The starting design is a 63-residue minibinder with three helices, and its target is a DUF433 domain-containing protein from Actinomycetes. Every structure and binding effect described here is computed, and none has been measured.

Target sequence: MNHPAPAFGVPAPVVAHLSPPQRRYPRDTPLLERIVVDPEIVHGRPVVRGTRMRVADVLALLAAGSSVAEILEDYPYLTEDDIRACLQYAAAQVDHAILITS

Starting binder: QSLSAKERAAYLYWTVENVFGEVDPEMMKMMRERSGEAGKFKSPEEMRRKAKKALEEMLKEMQ

Folding the sequences together gives this model.
Amino acid sequence: MNHPAPAFGVPAPVVAHLSPPQRRYPRDTPLLERIVVDPEIVHGRPVVRGTRMRVADVLALLAAGSSVAEILEDYPYLTEDDIRACLQYAAAQVDHAILITS
Amino acid sequence: QSLSAKERAAYLYWTVENVFGEVDPEMMKMMRERSGEAGKFKSPEEMRRKAKKALEEMLKEMQ
Repeated sequence: MNHPAPAFGVPAPVVAHLSPPQRRYPRDTPLLERIVVDPEIVHGRPVVRGTRMRVADVLALLAAGSSVAEILEDYPYLTEDDIRACLQYAAAQVDHAILITS
Repeated sequence: QSLSAKERAAYLYWTVENVFGEVDPEMMKMMRERSGEAGKFKSPEEMRRKAKKALEEMLKEMQ
């Protein structure tokens, strides 16, 4: 079953502030623990814990030229450490990825 | 030593496509628009190394 493609790539900003504040995630939490893979959340894609924001979404925003400050303004449920976690997670995945599709 | 904005975009989009498998038509359009021809003639192993370096540089910049 397929329906019209969803709007491109990123969760709608603004409404996401309804997610719990990140104060329940201490700033000393290891960065990789901020990324969650759960089959029931965004089809098992890696997301920032407590959100539906994919690691890939953050990378795409950075690639498109958004600054970290702009991302945090548009997605106030994210913290700077969440963006660091996305970068660290992606770097680790690059090291261990099997490039089957190339 | 540091990557141009165009190269950085190319390596980030390569990572989205090849590591996360997030191949969405709008994402592909963004990749083409931002990356131009950066990375076009690199081997898969060189792209992996460059993508990792780009990600690590961005992480360091956020210190």

The binder's first helix lies against a largely nonpolar surface of the target that includes Ala56, Leu59, Leu62 and Ala63. Just beyond that helix, binder Glu22 forms salt bridges with target Arg45 and Arg54. The second helix reaches the backbone of target Ala63 through Arg34, and the third runs along the target helix spanning Glu80 to Asp95.

Each design below changes the binder and is compared with the incumbent, the best design so far.

## Design 1: N18P+E56D

Is N18P+E56D deleterious to binding of the target?

Prediction: Yes, severely deleterious. Binder positions 18 and 56, in the first and third helices, only graze the target before and after. Nearby, however, binder Trp14 loses target Leu99, and binder Val19 loses target Gln93 and Val94. Proline lacks the backbone NH that a helix needs and may distort this stretch, though its effect cannot be separated from that of E56D.

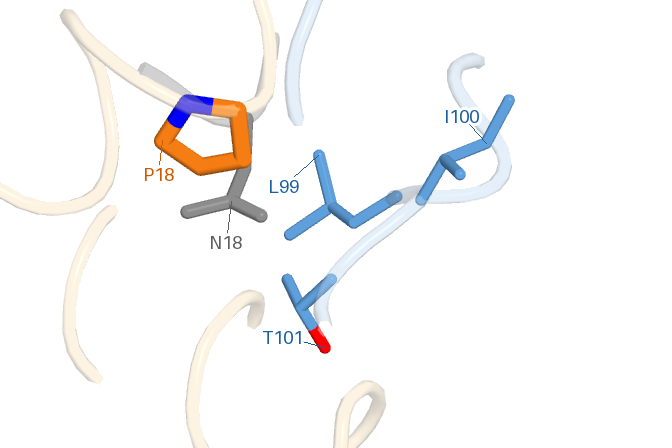
N18P is shown near target Leu99, Ile100 and Thr101, with the old side chain gray, the new one orange and target residues blue. These views use one predicted model apiece and draw its polar contacts as dashes; the text goes by what most predictions agree on, which may be fewer bonds.

## Design 2: L59H

Is the interaction with the target likely to be reinforced by L59H?

Prediction: No, it is likely to be badly undermined. In the third helix, binder Leu59 rests against target Arg84, Leu87 and Gln88, whereas histidine only brushes the last two. The binder shifts, and its Arg48 loses hydrogen bonds to the backbone of target Val94 and Ala97. A rigid, polar ring may fit this spot poorly.

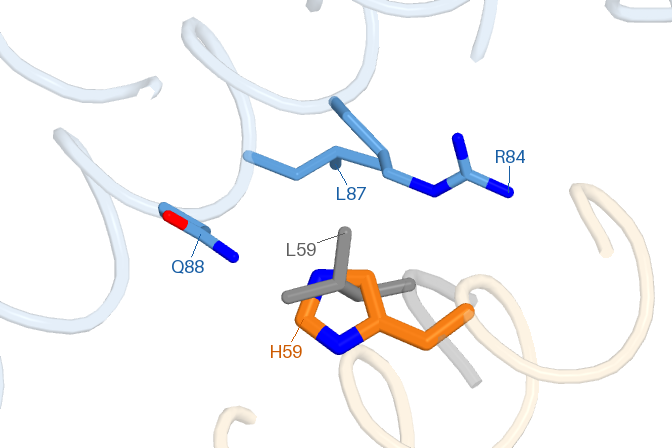
L59H is shown with target Arg84, Leu87 and Gln88.

## Design 3: L55E+Q63K

What does L55E+Q63K do to the binder's affinity for the target?

Prediction: It lowers it sharply. Binder Leu55, in the third helix, sits on target Ala90 and Ala91, while the terminal Gln63 hardly reaches target Arg84. The variant cannot be placed reliably, so its contacts are unknown. Burying a charge against two alanines is a plausible cause, but Q63K may contribute.

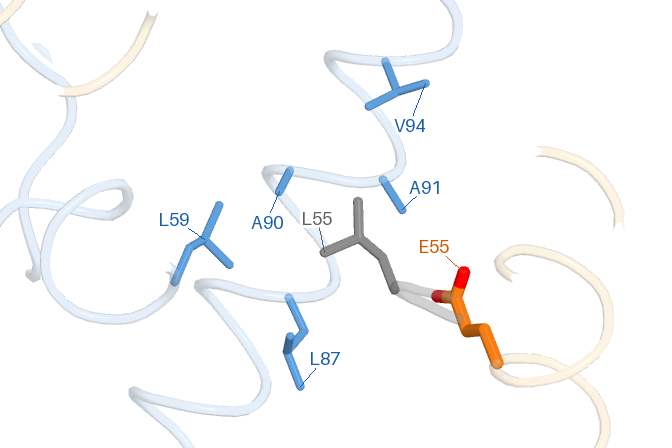
L55E is laid onto the earlier design's pose, near target Leu59, Leu87, Ala90, Ala91 and Val94.

## Design 4: Y13L+M30R

Claim: the Y13L+M30R variant is a better binder than the incumbent. Agree or disagree?

Prediction: Agree, it binds better. Binder position 13, in the first helix, skims target Ala63 as either tyrosine or leucine. In the second helix, Met30 has no stable contact, while Arg30 just reaches target Ala64, and binder Arg34 gains packing against target Gly65. These small differences do not clearly explain the gain, and neither change can be credited alone. Both are carried forward in the new incumbent.

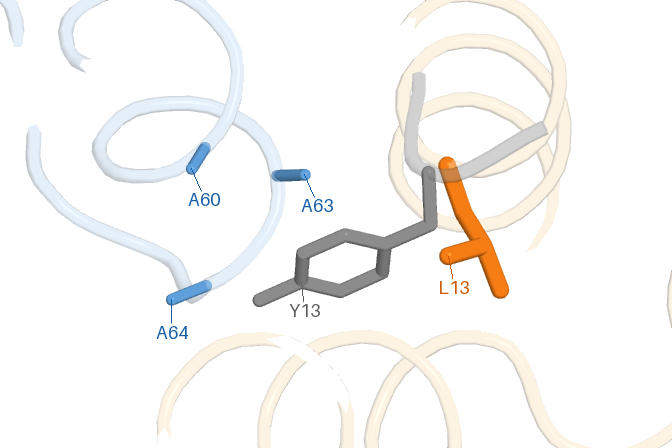
Y13L is shown with target Ala60, Ala63 and Ala64.

## Design 5: L55A

Does L55A sacrifice binding strength?

Prediction: Yes, strength is sacrificed. Binder Leu55 covers target Ala90 and Ala91, but alanine reaches only Ala91. Binder Arg48 also loses its hydrogen bond to the backbone of target Val94. Because the target's side chains are so short here, the binder probably has to supply the nonpolar bulk.

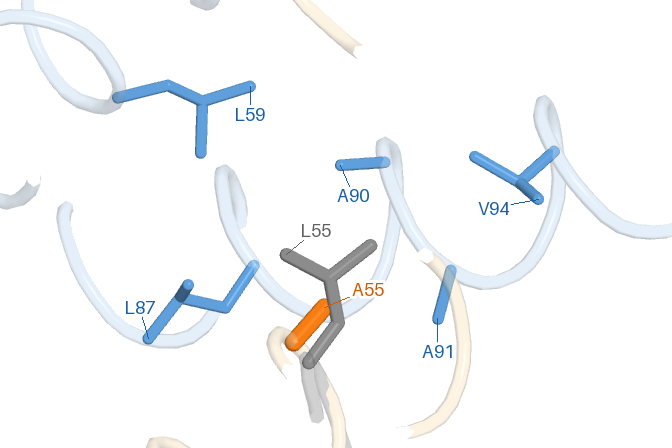
L55A is shown with target Leu59, Leu87, Ala90, Ala91 and Val94.

## Design 6: A9G+W14E

Is A9G+W14E an upgrade over the incumbent for binding?

Prediction: No, it is a steep downgrade. Both changes lie in the first helix. Binder Trp14 lies against target Val94 and Leu99, where glutamate makes no lasting contact, and position 9 stays at the fringe of target Ala63. Losing a broad ring from a nonpolar patch could explain the drop, although glycine may also loosen the helix.

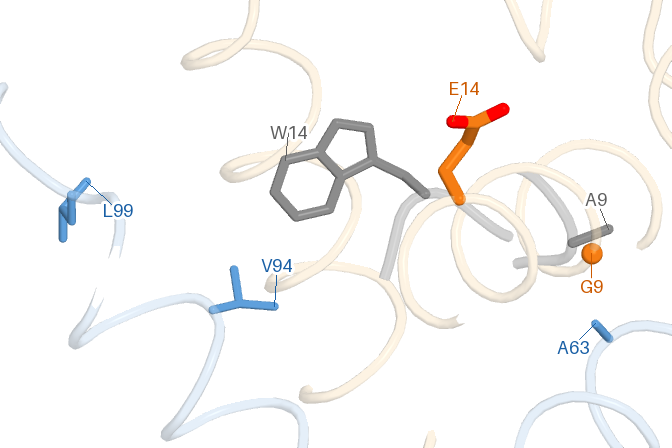
W14E and A9G are shown with target Ala63, Val94 and Leu99.

## Design 7: R30Y+M62K

Is R30Y+M62K deleterious to binding of the target?

Prediction: Yes, strongly so. Near the end of the third helix, binder Met62 nestles among target Val68, Glu80, Ile83 and Arg84, and its backbone hydrogen-bonds to Arg84. Lysine keeps none of this, and binder Tyr30 gives up the light contact with target Ala64. The binder moves, and its Met27 and Met31 lose target Ala60 and Ala63. A positive charge may be unwelcome beside target Arg84, but either change could be responsible.

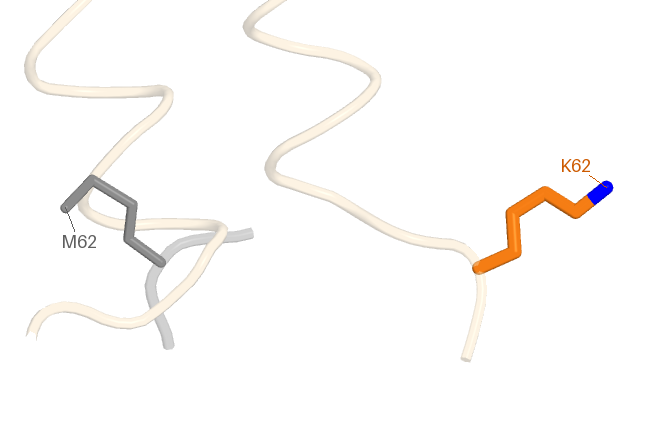
M62K is shown with the old binder laid onto the new pose, and no target residue is close enough to be drawn.

## Design 8: E22L+R30L

Is the interaction with the target likely to be reinforced by E22L+R30L?

Prediction: No, it is likely undermined. In the incumbent, Glu22 in the binder's loop forms a salt bridge with target Arg45, and binder Arg30 grazes target Ala64. Neither leucine holds a contact. The lost charge pair is a reasonable explanation, though the two changes are not tested separately.

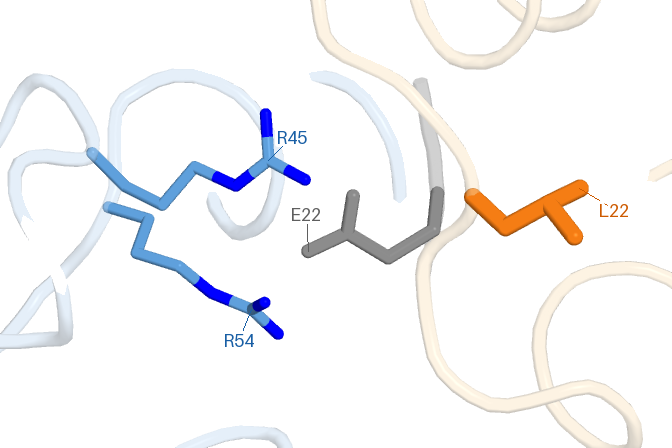
E22L is shown with target Arg45 and Arg54.

## Design 9: L59Q

What does L59Q do to the binder's affinity for the target?

Prediction: Nothing meaningful; affinity holds steady. Glutamine at binder position 59 drops the packing against target Arg84 but keeps Leu87 and Gln88. Since histidine fares so much worse, a flexible side chain of roughly leucine's size seems to matter more here than a purely nonpolar one. The incumbent keeps leucine.

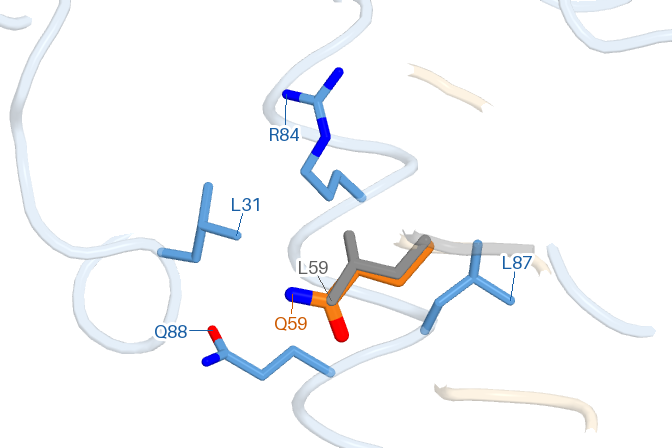
L59Q is shown with target Leu31, Arg84, Leu87 and Gln88.

## Design 10: F20L

Claim: the F20L variant is a better binder than the incumbent. Agree or disagree?

Prediction: Agree, it binds better. At the end of the first helix, binder Phe20 fills a pocket formed by target Pro46, Val55, Ala56, Leu59, Tyr89 and Ala90. Leucine gives up Pro46 and Ala90 but keeps the rest, and the backbones of binder Leu20, Gly21 and Glu22 all gain hydrogen bonds to target Arg45. The smaller side chain may let the loop settle against that arginine. F20L is carried forward in the new incumbent.

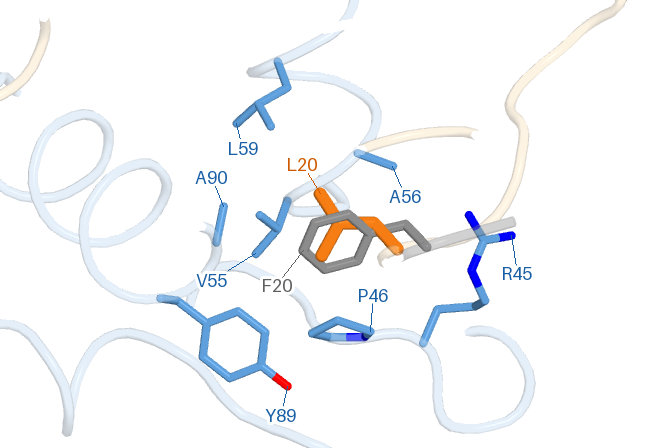
F20L is shown with target Arg45, Pro46, Val55, Ala56, Leu59, Tyr89 and Ala90.

## Design 11: V16A

Does V16A sacrifice binding strength?

Prediction: Yes, a great deal of it. In the first helix, binder Val16 only lightly touches target Ala56, Leu59 and Ala60, and alanine actually packs against Ala56. Yet binder Leu12 loses target Leu59, binder Trp14 loses target Val94, and binder Leu20 loses its hydrogen bond to target Arg45. Valine may act as a spacer that keeps its neighbors in position.

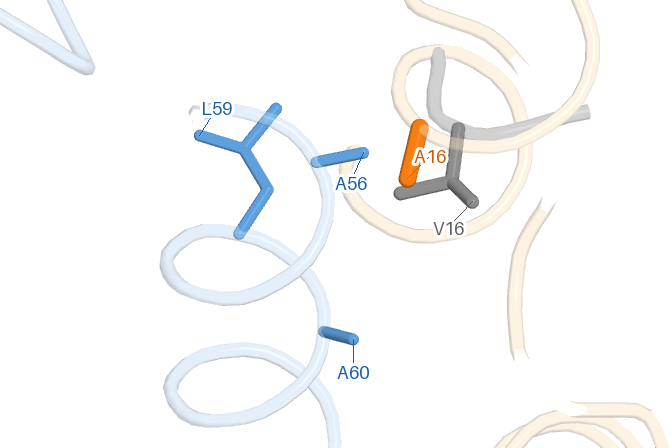
V16A is shown with target Ala56, Leu59 and Ala60.

## Design 12: L20K

Is L20K an upgrade over the incumbent for binding?

Prediction: No, it is a major downgrade. Binder Leu20 occupies the pocket of target Val55, Ala56, Leu59 and Tyr89, whereas lysine lies only against target Arg45. The binder changes position, and the backbones of its residues 20 and 21 lose their hydrogen bonds to that arginine. A charged tip is probably too costly to bury in this nonpolar hollow.

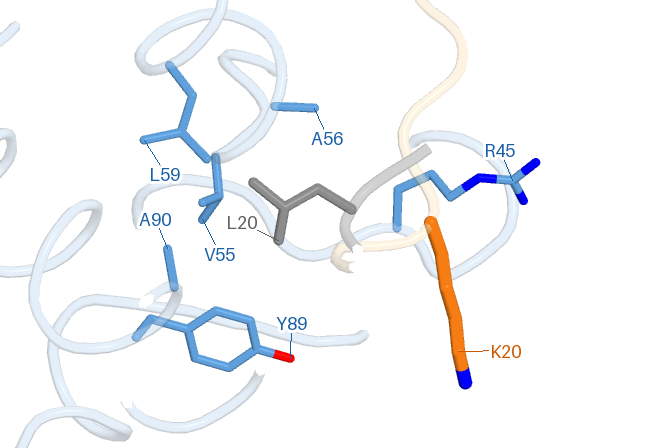
L20K is shown with target Arg45, Val55, Ala56, Leu59, Tyr89 and Ala90.

## Design 13: A9V

Is A9V deleterious to binding of the target?

Prediction: No, it is neutral. Valine at binder position 9 turns a glancing contact with target Ala63 into real packing. A little extra nonpolar contact at this edge apparently adds little, and the incumbent keeps alanine.

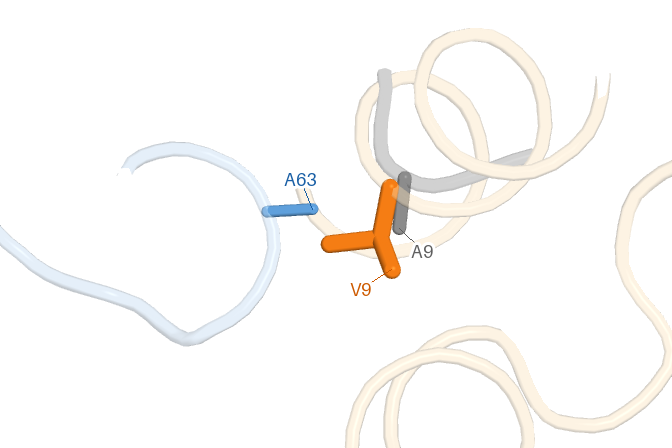
A9V is shown with target Ala63.

## Design 14: V19I

Is the interaction with the target likely to be reinforced by V19I?

Prediction: No, it is likely left as is. In the first helix, binder Val19 meets target Gln93 and Val94. Isoleucine keeps Gln93 and trades Val94 for Ala97, which looks like an even exchange between similar branched side chains. Valine stays.

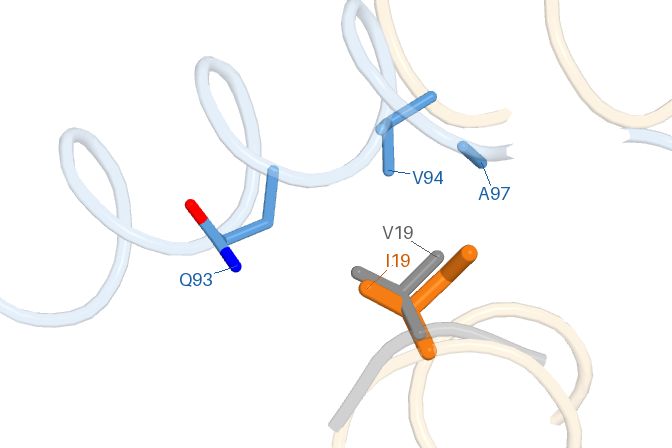
V19I is shown with target Gln93, Val94 and Ala97.

## Design 15: G21Y

What does G21Y do to the binder's affinity for the target?

Prediction: It lowers it greatly. Position 21, in the binder's loop, keeps its backbone hydrogen bond to target Arg45, but neighboring Leu20 loses its own. Binder Leu12 and Trp14 also lose target Leu59 and Val94, respectively. Glycine can adopt backbone angles that strain tyrosine, so the turn may need it to seat the first helix.

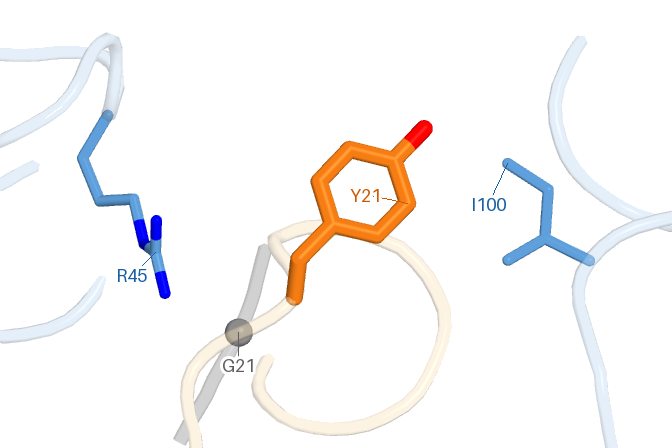
G21Y is shown with target Arg45 and Ile100.

## Design 16: A9Y+L20S

Claim: the A9Y+L20S variant is a better binder than the incumbent. Agree or disagree?

Prediction: Disagree; it binds much worse. Binder Tyr9 gains packing against target Ala63. Binder Ser20, however, leaves the pocket that leucine fills and only brushes target Arg45, while binder Gly21 loses its hydrogen bond there. A small polar residue failing to fill the pocket would be consistent with the L20K result, but a cost from tyrosine cannot be excluded.

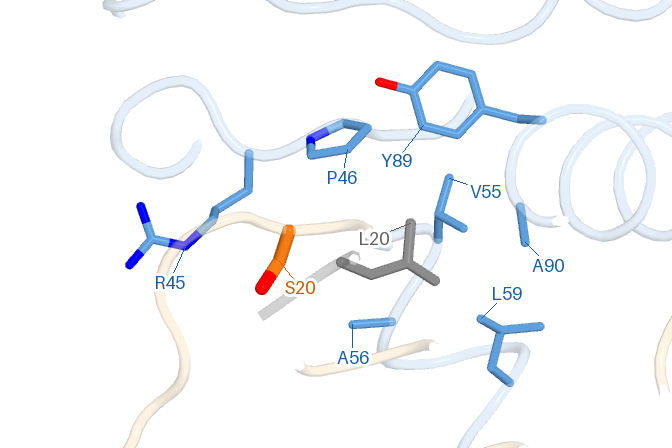
L20S is shown with target Arg45, Pro46, Val55, Ala56, Leu59, Tyr89 and Ala90.

## Design 17: M62P

Does M62P sacrifice binding strength?

Prediction: No, strength is preserved. Proline loses all of binder Met62's contacts, but its neighbors step in. Binder Gln63 packs against target Val68 and Glu80, and the backbone of binder Leu59 hydrogen-bonds to target Arg84. So close to the chain's end, proline probably has little helix to disrupt, and lost methionine contacts alone seem insufficient to explain the R30Y+M62K result. The incumbent keeps methionine.

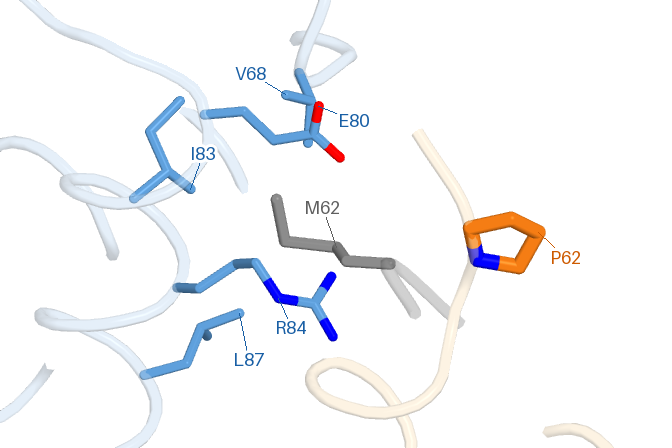
M62P is shown with target Val68, Glu80, Ile83, Arg84 and Leu87.

## The resulting binder

The best design overall is design 10, which carries Y13L+F20L+M30R. It is predicted to bind far better than the starting design, and its interface is modelled with confidence.

Final binder: QSLSAKERAAYLLWTVENVLGEVDPEMMKRMRERSGEAGKFKSPEEMRRKAKKALEEMLKEMQ

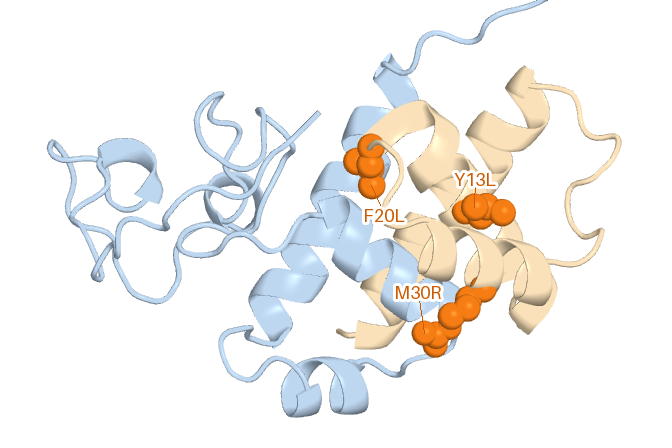
The whole final complex is shown with the target pale blue, the binder pale orange and the side chains that differ from the start as orange spheres.

## What this target wants

The predictions favor a nonpolar side chain at binder position 20, in the pocket of target Val55, Ala56, Leu59 and Tyr89, with leucine ahead of phenylalanine. They favor glycine at binder position 21, in a loop whose backbone hydrogen-bonds to target Arg45. They also favor keeping the bulk of binder Val16 near target Ala56 and of binder Leu55 over target Ala90 and Ala91.

Paired changes give more tentative support to binder Trp14, against target Val94 and Leu99, and to binder Glu22, beside target Arg45. The same holds for Leu13 and Arg30, which help as a pair. Binder Arg48 and Lys52 provide polar links to the target's Val94 to Ala97 stretch, but neither is varied.

There is some freedom elsewhere on the binder: the predictions accept valine at 9, isoleucine at 19, glutamine at 59 and proline at 62. They disfavor lysine at 20, tyrosine at 21, histidine at 59 and alanine at 16 or 55. Less certainly, they also argue against proline within the first helix, serine at 20, and charged side chains at 14, 55 or 62.